# Nanobody design review: the Csa5 interface

A tyrosine at the start of a helix, just past a short loop, is the most distinctive residue of this site on Csa5, an archaeal type I-A CRISPR-associated protein. The binder is a 121-residue nanobody.

Target sequence: MSYSRSVDNLAKALAVLIVEEENYSYIDKLGYAPSKDLALYYLREALRDLHSLIRGGGFEKPYARKLLSQINLDDAEKAIEKIGEISTRRELREYLSMLASKALAISAKALLKEEKKEEGG

Starting binder: EVQLLESGGGLVQPGGSLRLSCAASGFTLSSYLMSWVRQAPGKGPEWVSGIRGRGGSTYYADSVKGRFTISRDNSKNTLYLQMNSLRAEDTAVYYCAKIYNDKGGGFRIYRGQGTLVTVSS

Structure prediction before any mutation:
């Protein structure tokens, strides 16, 4: 349960970067099957970018702000730390692919909700 | 004018296969994140699969990984979803979706009218 929550929080963090800034760069970097150390570096950089967005003031996009309000950043950090426990390159690739896929699913759901609201509106 | 035209849906027994197609016009398919999204009766939309980048990196929801394969033919500007080992829970309207930035309005998903897949005994 806490493992699943931690991964979801990290995926939401990546989804905020996608929704607010159109920033797919971390998805692309994870998709190229980086080493464990490089994956850790990329994901820590992504959280740093998210913190910079938070520090820079309000978000322009309501659905990004809504996603951000659902994130536990400590849990997102725990999901990054779990990468250190992965022992094989195949397991690492599967974990990173799953994480990227969750981020894409979350960002798509947020955007579909916004489109549905406009149609109803 | 951007258009997405899905086809290939139908009624199929559990364990069966279907291939969905999405003909795109008005934009270059490989320049965007292209996705399949499905919506089951009475449920919210669920992102299923995506393909992105020049190299065509592919991403899948956990519920379909290993059973579904997303692909594209850039010369025909067409997106595909090969669905194998179909289950009753795969029953939904399937949409081809383009994710884009609406200048001034934020990220949006443009989707077609969808194609119905029914998996039933």
């Amino acid at each position: 349960m806490s493992y699943s929550r931690s991964v979801d929080n990290l995926a939401k963090a990546l989804a905020v970067l996608i929704v607010e800034e159109e920033n797919y760069s971390y998805i692309d970097k994870l998709g190229y099957a980086p080493s464990k150390d490089l994956a850790l570096y990329y994901l820590r950089e992504a959280l740093r970018d998210l913190h910079s967005l938070i520090r820079g003031g309000g978000f322009e996009k309501p659905y990004a702000r809504k996603l951000l309000s659902q994130i536990n950043l400590d849990d997102a950090e725990k999901a990054i730390e779990k990468i250190g426990e992965i022992s094989t390159r195949r397991e690492l690739r599967e974990y990173l692919s799953m994480l990227a896929s969750k981020a894409l699913a979350i960002s798509a759901k947020a955007l579909l909700k916004e489109e549905k609201k406009e149609e109803g509106g | 004018e951007v258009q997405l035209l899905e086809s290939g849906g139908g009624l199929v027994q559990p364990g069966g296969s279907l291939r969905l197609s999405c003909a795109a016009s008005g934009f270059t398919l490989s320049s965007y994140l292209m996705s399949w999204v499905r919506q089951a009766p009475g449920k919210g939309p669920e992102w299923v699969s995506g393909i992105r980048g020049r190299g065509g990196s592919t991403y899948y929801a956990d519920s379909v990984k290993g059973r579904f394969t997303i692909s594209r033919d850039n010369s025909k500007n067409t997106l595909y979803l090969q669905m194998n080992s179909l289950r009753a829970e795969d029953t939904a309207v399937y949409y081809c979706a383009k994710i884009y930035n609406d200048k001034g309005g934020g990220f949006r998903i443009y989707r077609g009218q969808g194609t119905l897949v029914t998996v039933s005994s």

All structures and binding effects here are computed estimates that await experimental confirmation.

That tyrosine is target Y24, and at the outset it lies against binder L33 in CDR1, R52 in CDR2 and F107 in CDR3. Nearby, the binder's framework meets a largely nonpolar helix, with W47 on target L104, A105 and A108, and V37 and P45 on target L112. Each mutant is made from, and compared with, the best design so far, called the parent.

1. Y59N in CDR2, together with G106L in CDR3, is predicted to strongly disfavor binding. In the parent, binder Y59 rests on target I27, A100, S101 and L104, while G106 only grazes target K61. The mutant cannot be placed reliably on the target, so its contacts are unknown. Losing the aromatic ring is a plausible cause, but this pair does not separate the two edits. Neither is kept.

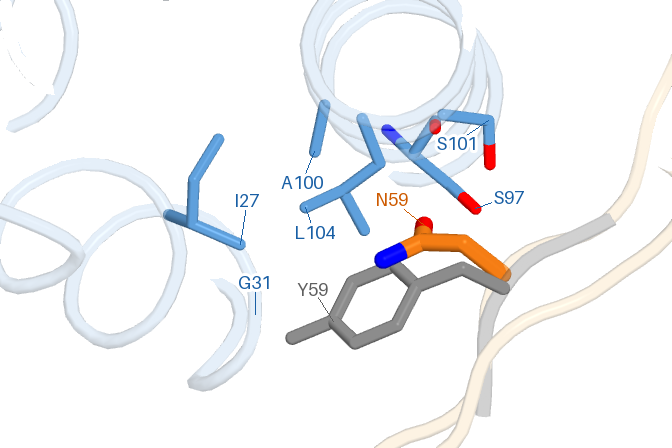
Y59N laid onto the parent's pose near target I27, A100, S101 and L104, with the old side chain gray, the new one orange and target residues blue. In every panel, a dashed line is a polar contact in that particular model; some don't hold up in repeat predictions, and the text doesn't count them.

2. Predicted affinity following Y59M alone turns out far lower. Again no dependable model of the complex emerges. Methionine is hydrophobic, so nonpolar character alone appears insufficient: the patch around target I27 and L104 probably suits a broad, rigid ring better than a flexible chain. The binder retains Y59.

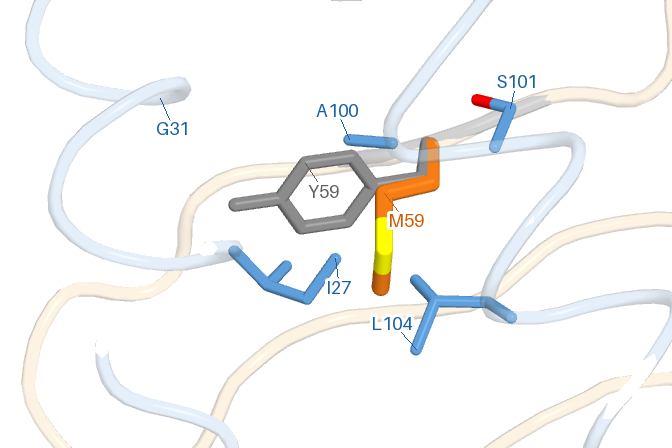
Y59M laid onto the parent's pose, with target I27, G31, A100, S101 and L104.

3. I99F, when placed in the parent's CDR3, shifts predicted binding favorably. The isoleucine only brushes target Y24 and L111, whereas the phenylalanine sits against target A108 and L111. Alanine's small side chain leaves room on the helix surface, and the larger ring probably fills it. This mutant becomes the parent.

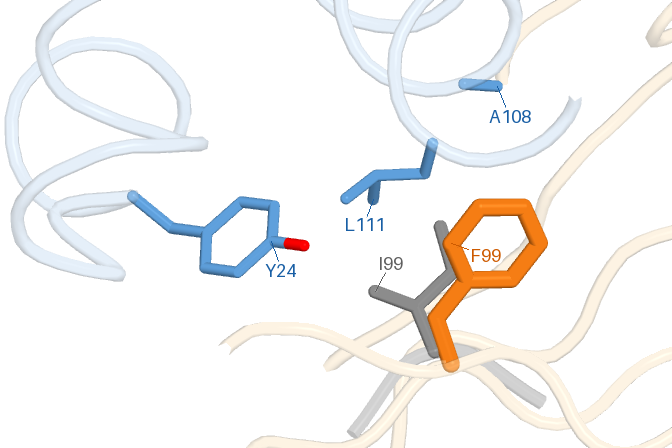
I99F with target Y24, A108 and L111.

4. Here is what R52I in CDR2 and I109M in CDR3 do to this binder: they lower its computed affinity. Binder I52 still touches target Y24 and D28 but cannot form the arginine's salt bridge to D28. Binder M109 keeps target L112 and lets go of L111. Elsewhere, binder L33 gains target L104 and binder Y59 hydrogen-bonds to the backbone of target I27, while the salt bridge from binder D62 to target K102 disappears. Either edit could be responsible, and both are dropped.

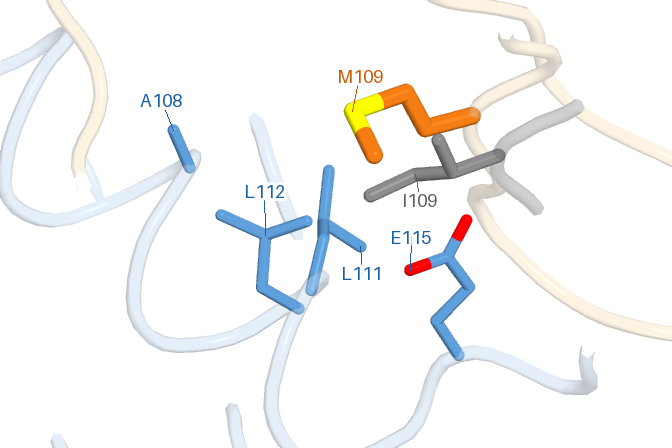
I109M with target A108, L111, L112 and E115.

5. Relative to the parent, Y59T makes the nanobody a much poorer predicted binder. No trustworthy bound arrangement is found. Threonine retains a hydroxyl but is probably too short to cover the surface from target I27 to L104. Taken with asparagine and methionine, it suggests that the size and shape of the tyrosine ring matter. The parent stands.

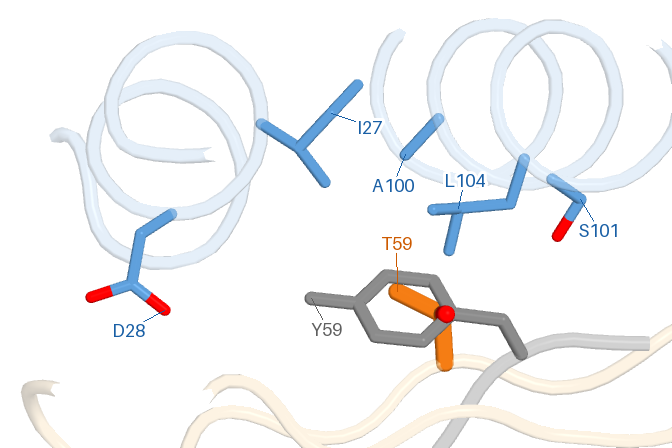
Y59T with target I27, D28, A100, S101 and L104.

6. With Y100P installed in CDR3, the nanobody is expected to prove a superior binder. The tyrosine has no lasting contact with the target, and the proline only skims target Y24. Binder F99 gains target L112, while binder N101 loses its hydrogen bond to target E22. Direct contacts explain little here; proline may restrict the loop backbone to a shape that suits the site. Y100P is carried forward with I99F.

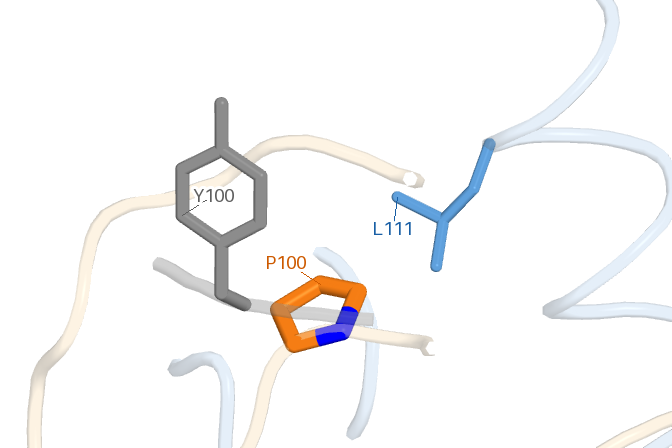
Y100P with target L111.

7. I109L in CDR3 has a roughly neutral influence on modelled binding. The isoleucine lies on target L111 and L112, and the leucine shifts to target L112 and E115. Binder F99 also loses target L112. In this parent, a side chain of equal size seems able to exchange one contact for another at little cost. The edit is not adopted.

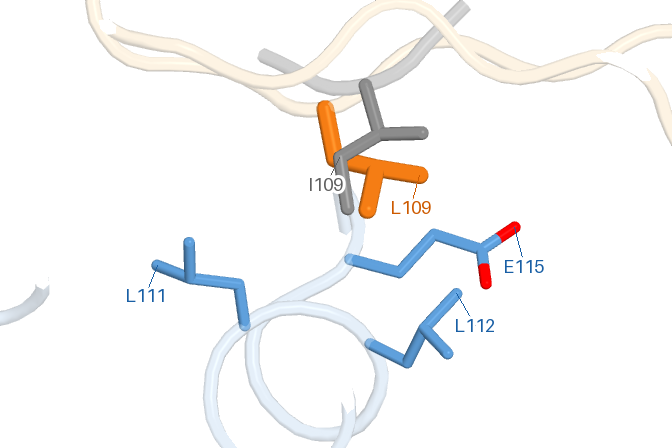
I109L with target L111, L112 and E115.

8. Computed affinity following F99L turns out lower. The binder's phenylalanine covers target A108, L111 and L112, but leucine leaves that helix and leans on target Y24. A new contact between binder L33 and target L104 does not make up the difference. The smaller aliphatic side chain probably lacks the ring's reach, and F99 stays.

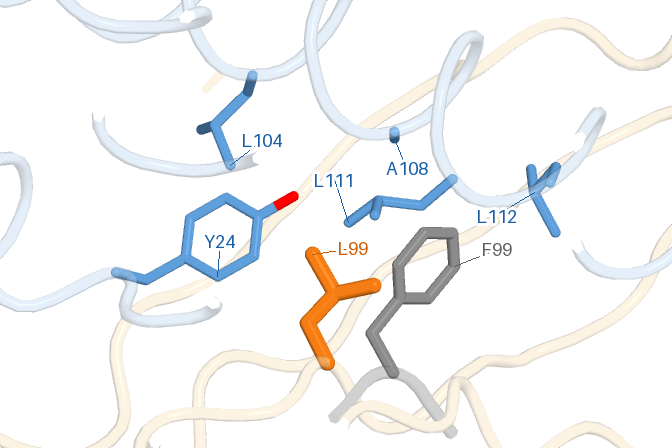
F99L with target Y24, L104, A108, L111 and L112.

9. D102Y and F107L, when placed in the parent's CDR3, shift predicted binding unfavorably. Binder position 102 is marginal either way, with aspartate glancing off target E22 through S25 and tyrosine off E22 alone. Binder L107 keeps the phenylalanine's partners, target E22 and L111, and adds V19. Binder W47 gains target S101, binder R52 shifts its packing from target Y24 to D28 and Y32, and binder F99 loses target L111 and L112. This wider rearrangement may be the cost, though neither edit is isolated. Both are discarded.

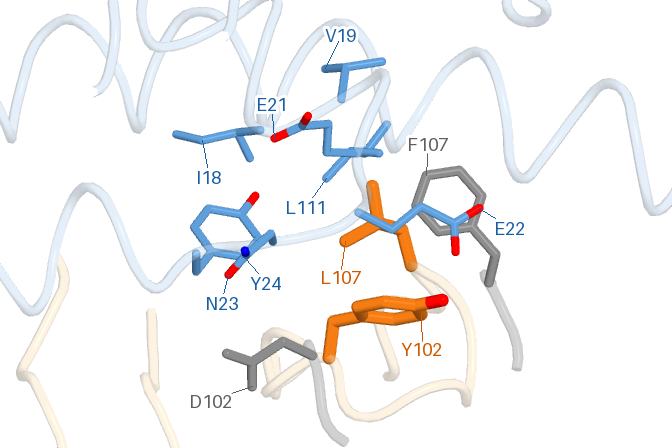
F107L and D102Y with target I18, V19, E22, N23, Y24 and L111.

10. Here is what L33F in CDR1 and F107Y in CDR3 do: they sharply lower predicted affinity. Binder F33 keeps target Y24 and adds L104. Binder Y107 stays on target L111, reaches K61 and E114, and has a backbone hydrogen bond with target E22. Meanwhile, binder R52 loses target Y24 and binder F99 loses target L112. These contacts do not explain so large a fall, although added bulk may unsettle the fit. The parent is unchanged.

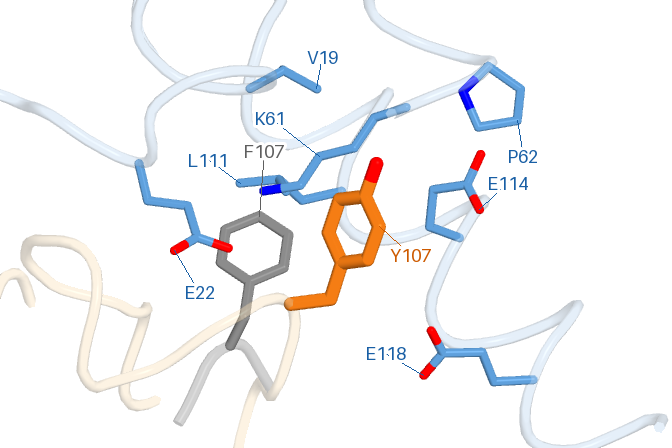
F107Y with target E22, K61, L111 and E114.

11. Relative to the parent, R52S in CDR2 with N101K in CDR3 makes the nanobody a better predicted binder. The serine gives up the arginine's contact with target Y24 and its salt bridge to target D28, which it now scarcely reaches. Binder N101 only grazes target E22, whereas K101 forms a backbone-to-backbone hydrogen bond with target Y24. Binder S57 bonds to the backbone of target G31, binder W47 gains target S101, and binder F99 moves from target L111 and L112 to Y24. The loops may be settling closer, with hydrogen bonds to the target's backbone outweighing the lost charge pair. Neither edit can be credited alone, and both enter the parent.

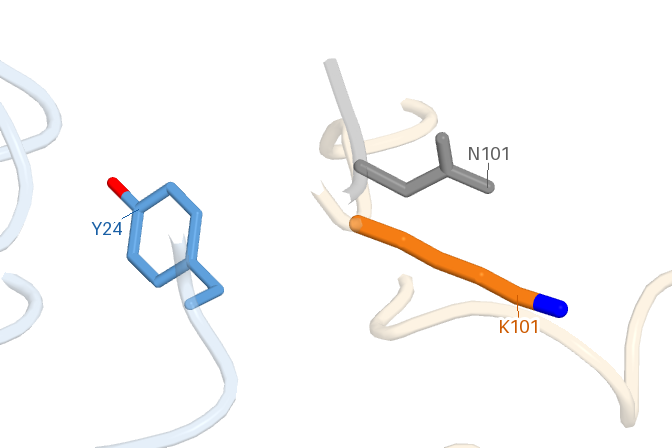
N101K with target Y24.

12. With I109L installed in this newer parent, the nanobody is expected to prove a far inferior binder. Leucine again keeps target L112 and loses L111, this time without gaining E115. Binder P100 slips from target Y24 to E22, binder K101 loses its backbone bond to target Y24, and binder D62 loses its salt bridge to target K102. An edit that is neutral in mutant 7 is costly here, perhaps because the new CDR3 arrangement relies more on isoleucine's shape. I109 is retained.

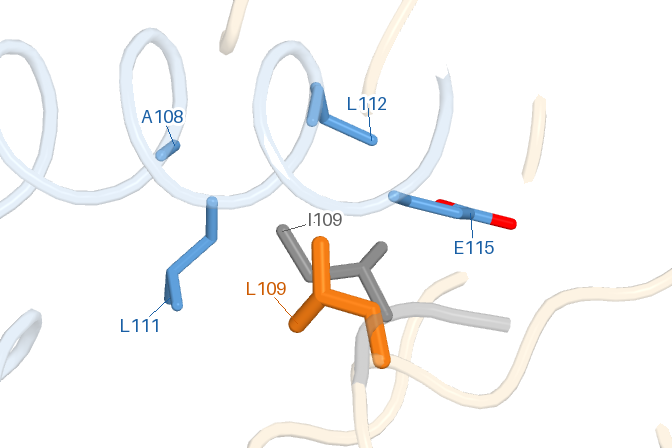
I109L with target A108, L111, L112 and E115.

13. K101L in CDR3 has an essentially neutral influence on predicted binding. The leucine lies against target Y24 and D28, and the backbone bond to Y24 passes from binder position 101 to P100. Binder F99 gains target L104. Binder K103 trades its backbone bond and packing with target E22 for contact with N23, which binder F107 loses. The exchanges appear to balance, suggesting that lysine's charge is dispensable. The parent keeps K101.

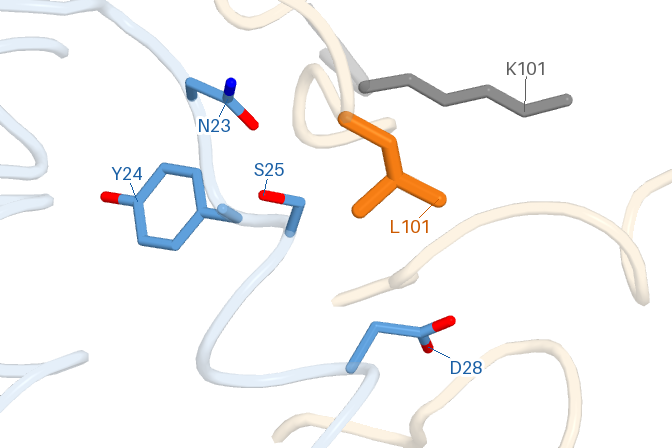
K101L with target N23, Y24, S25 and D28.

14. Modelled affinity following R108K in CDR3 turns out about unchanged. In this parent the arginine has no persistent partner on the target, and the lysine comes only fleetingly near target E118. A swap that preserves charge at the rim presumably has little to disturb. The binder stays with R108.

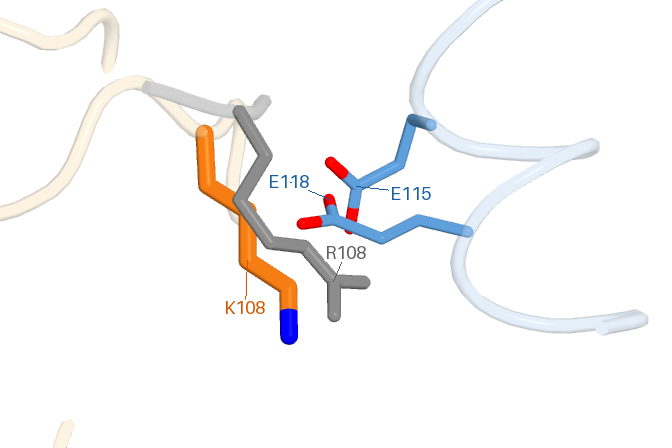
R108K with target E115 and E118.

15. F99V and P100L, when placed in the parent's CDR3, shift computed binding very unfavorably. Binder V99 keeps target Y24 but no longer reaches A108. Binder L100 makes no stable contact, where proline lies on target Y24 and L111. The backbone bonds from binder K101 to target Y24 and from binder K103 to target E22 vanish, as does K103's packing there. Removing both ring and proline probably unseats the loop, though their shares are unknown. Neither edit is kept.

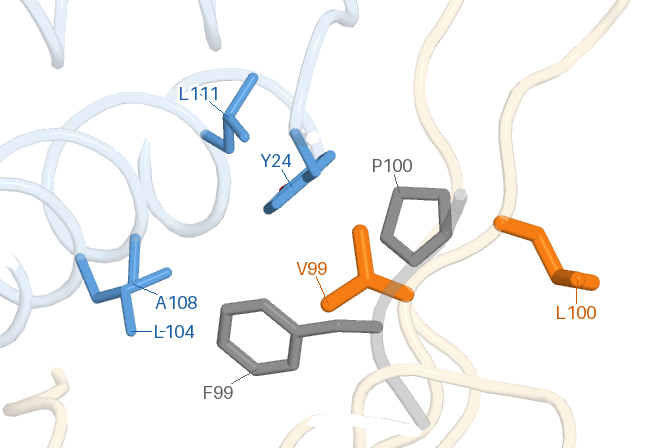
F99V and P100L with target Y24, L104, A108 and L111.

The best design overall is mutant 11, which carries R52S, I99F, Y100P and N101K. It is predicted to bind far better than the starting binder, and its interface is modelled with confidence.

Final binder: EVQLLESGGGLVQPGGSLRLSCAASGFTLSSYLMSWVRQAPGKGPEWVSGISGRGGSTYYADSVKGRFTISRDNSKNTLYLQMNSLRAEDTAVYYCAKFPKDKGGGFRIYRGQGTLVTVSS

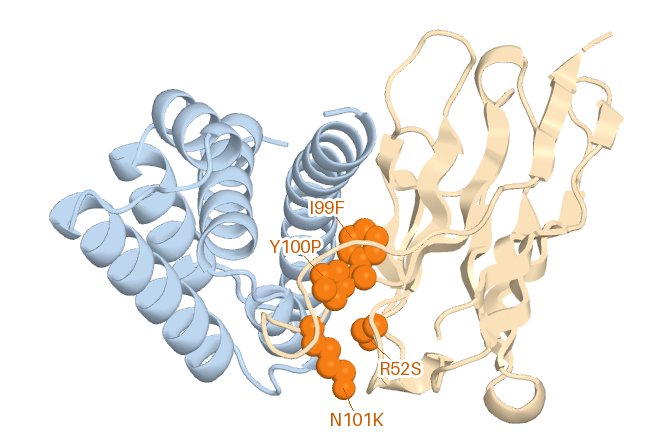
The whole final complex, with the target pale blue, the binder pale orange and the side chains that differ from the start as orange spheres.

On the target's helical face, the predictions favor aromatic rings supported by aliphatic side chains. Binder position 59 wants tyrosine over target I27, S97, A100, S101 and L104, and binder position 99 does best with phenylalanine, which spans target Y24 and A108. Isoleucine is the safest choice at binder 109, against target L111 and L112. Binder V37, P45 and W47 complete this surface, with polar links from S57, Y60 and D62, although none of these is tested by an edit.

Around target E22 to Y24, the predictions favor a CDR3 that pairs backbone with backbone, with proline at binder 100 and phenylalanine retained at 107. Serine at binder 52 is favored together with lysine at 101, where leucine serves about as well, and binder 108 accepts either arginine or lysine. The models argue against smaller, nonaromatic side chains at binder 59 and 99, and against the pairs R52I with I109M, D102Y with F107L, and L33F with F107Y. They also caution against assuming that a conservative swap such as I109L stays harmless once the neighboring loop has changed.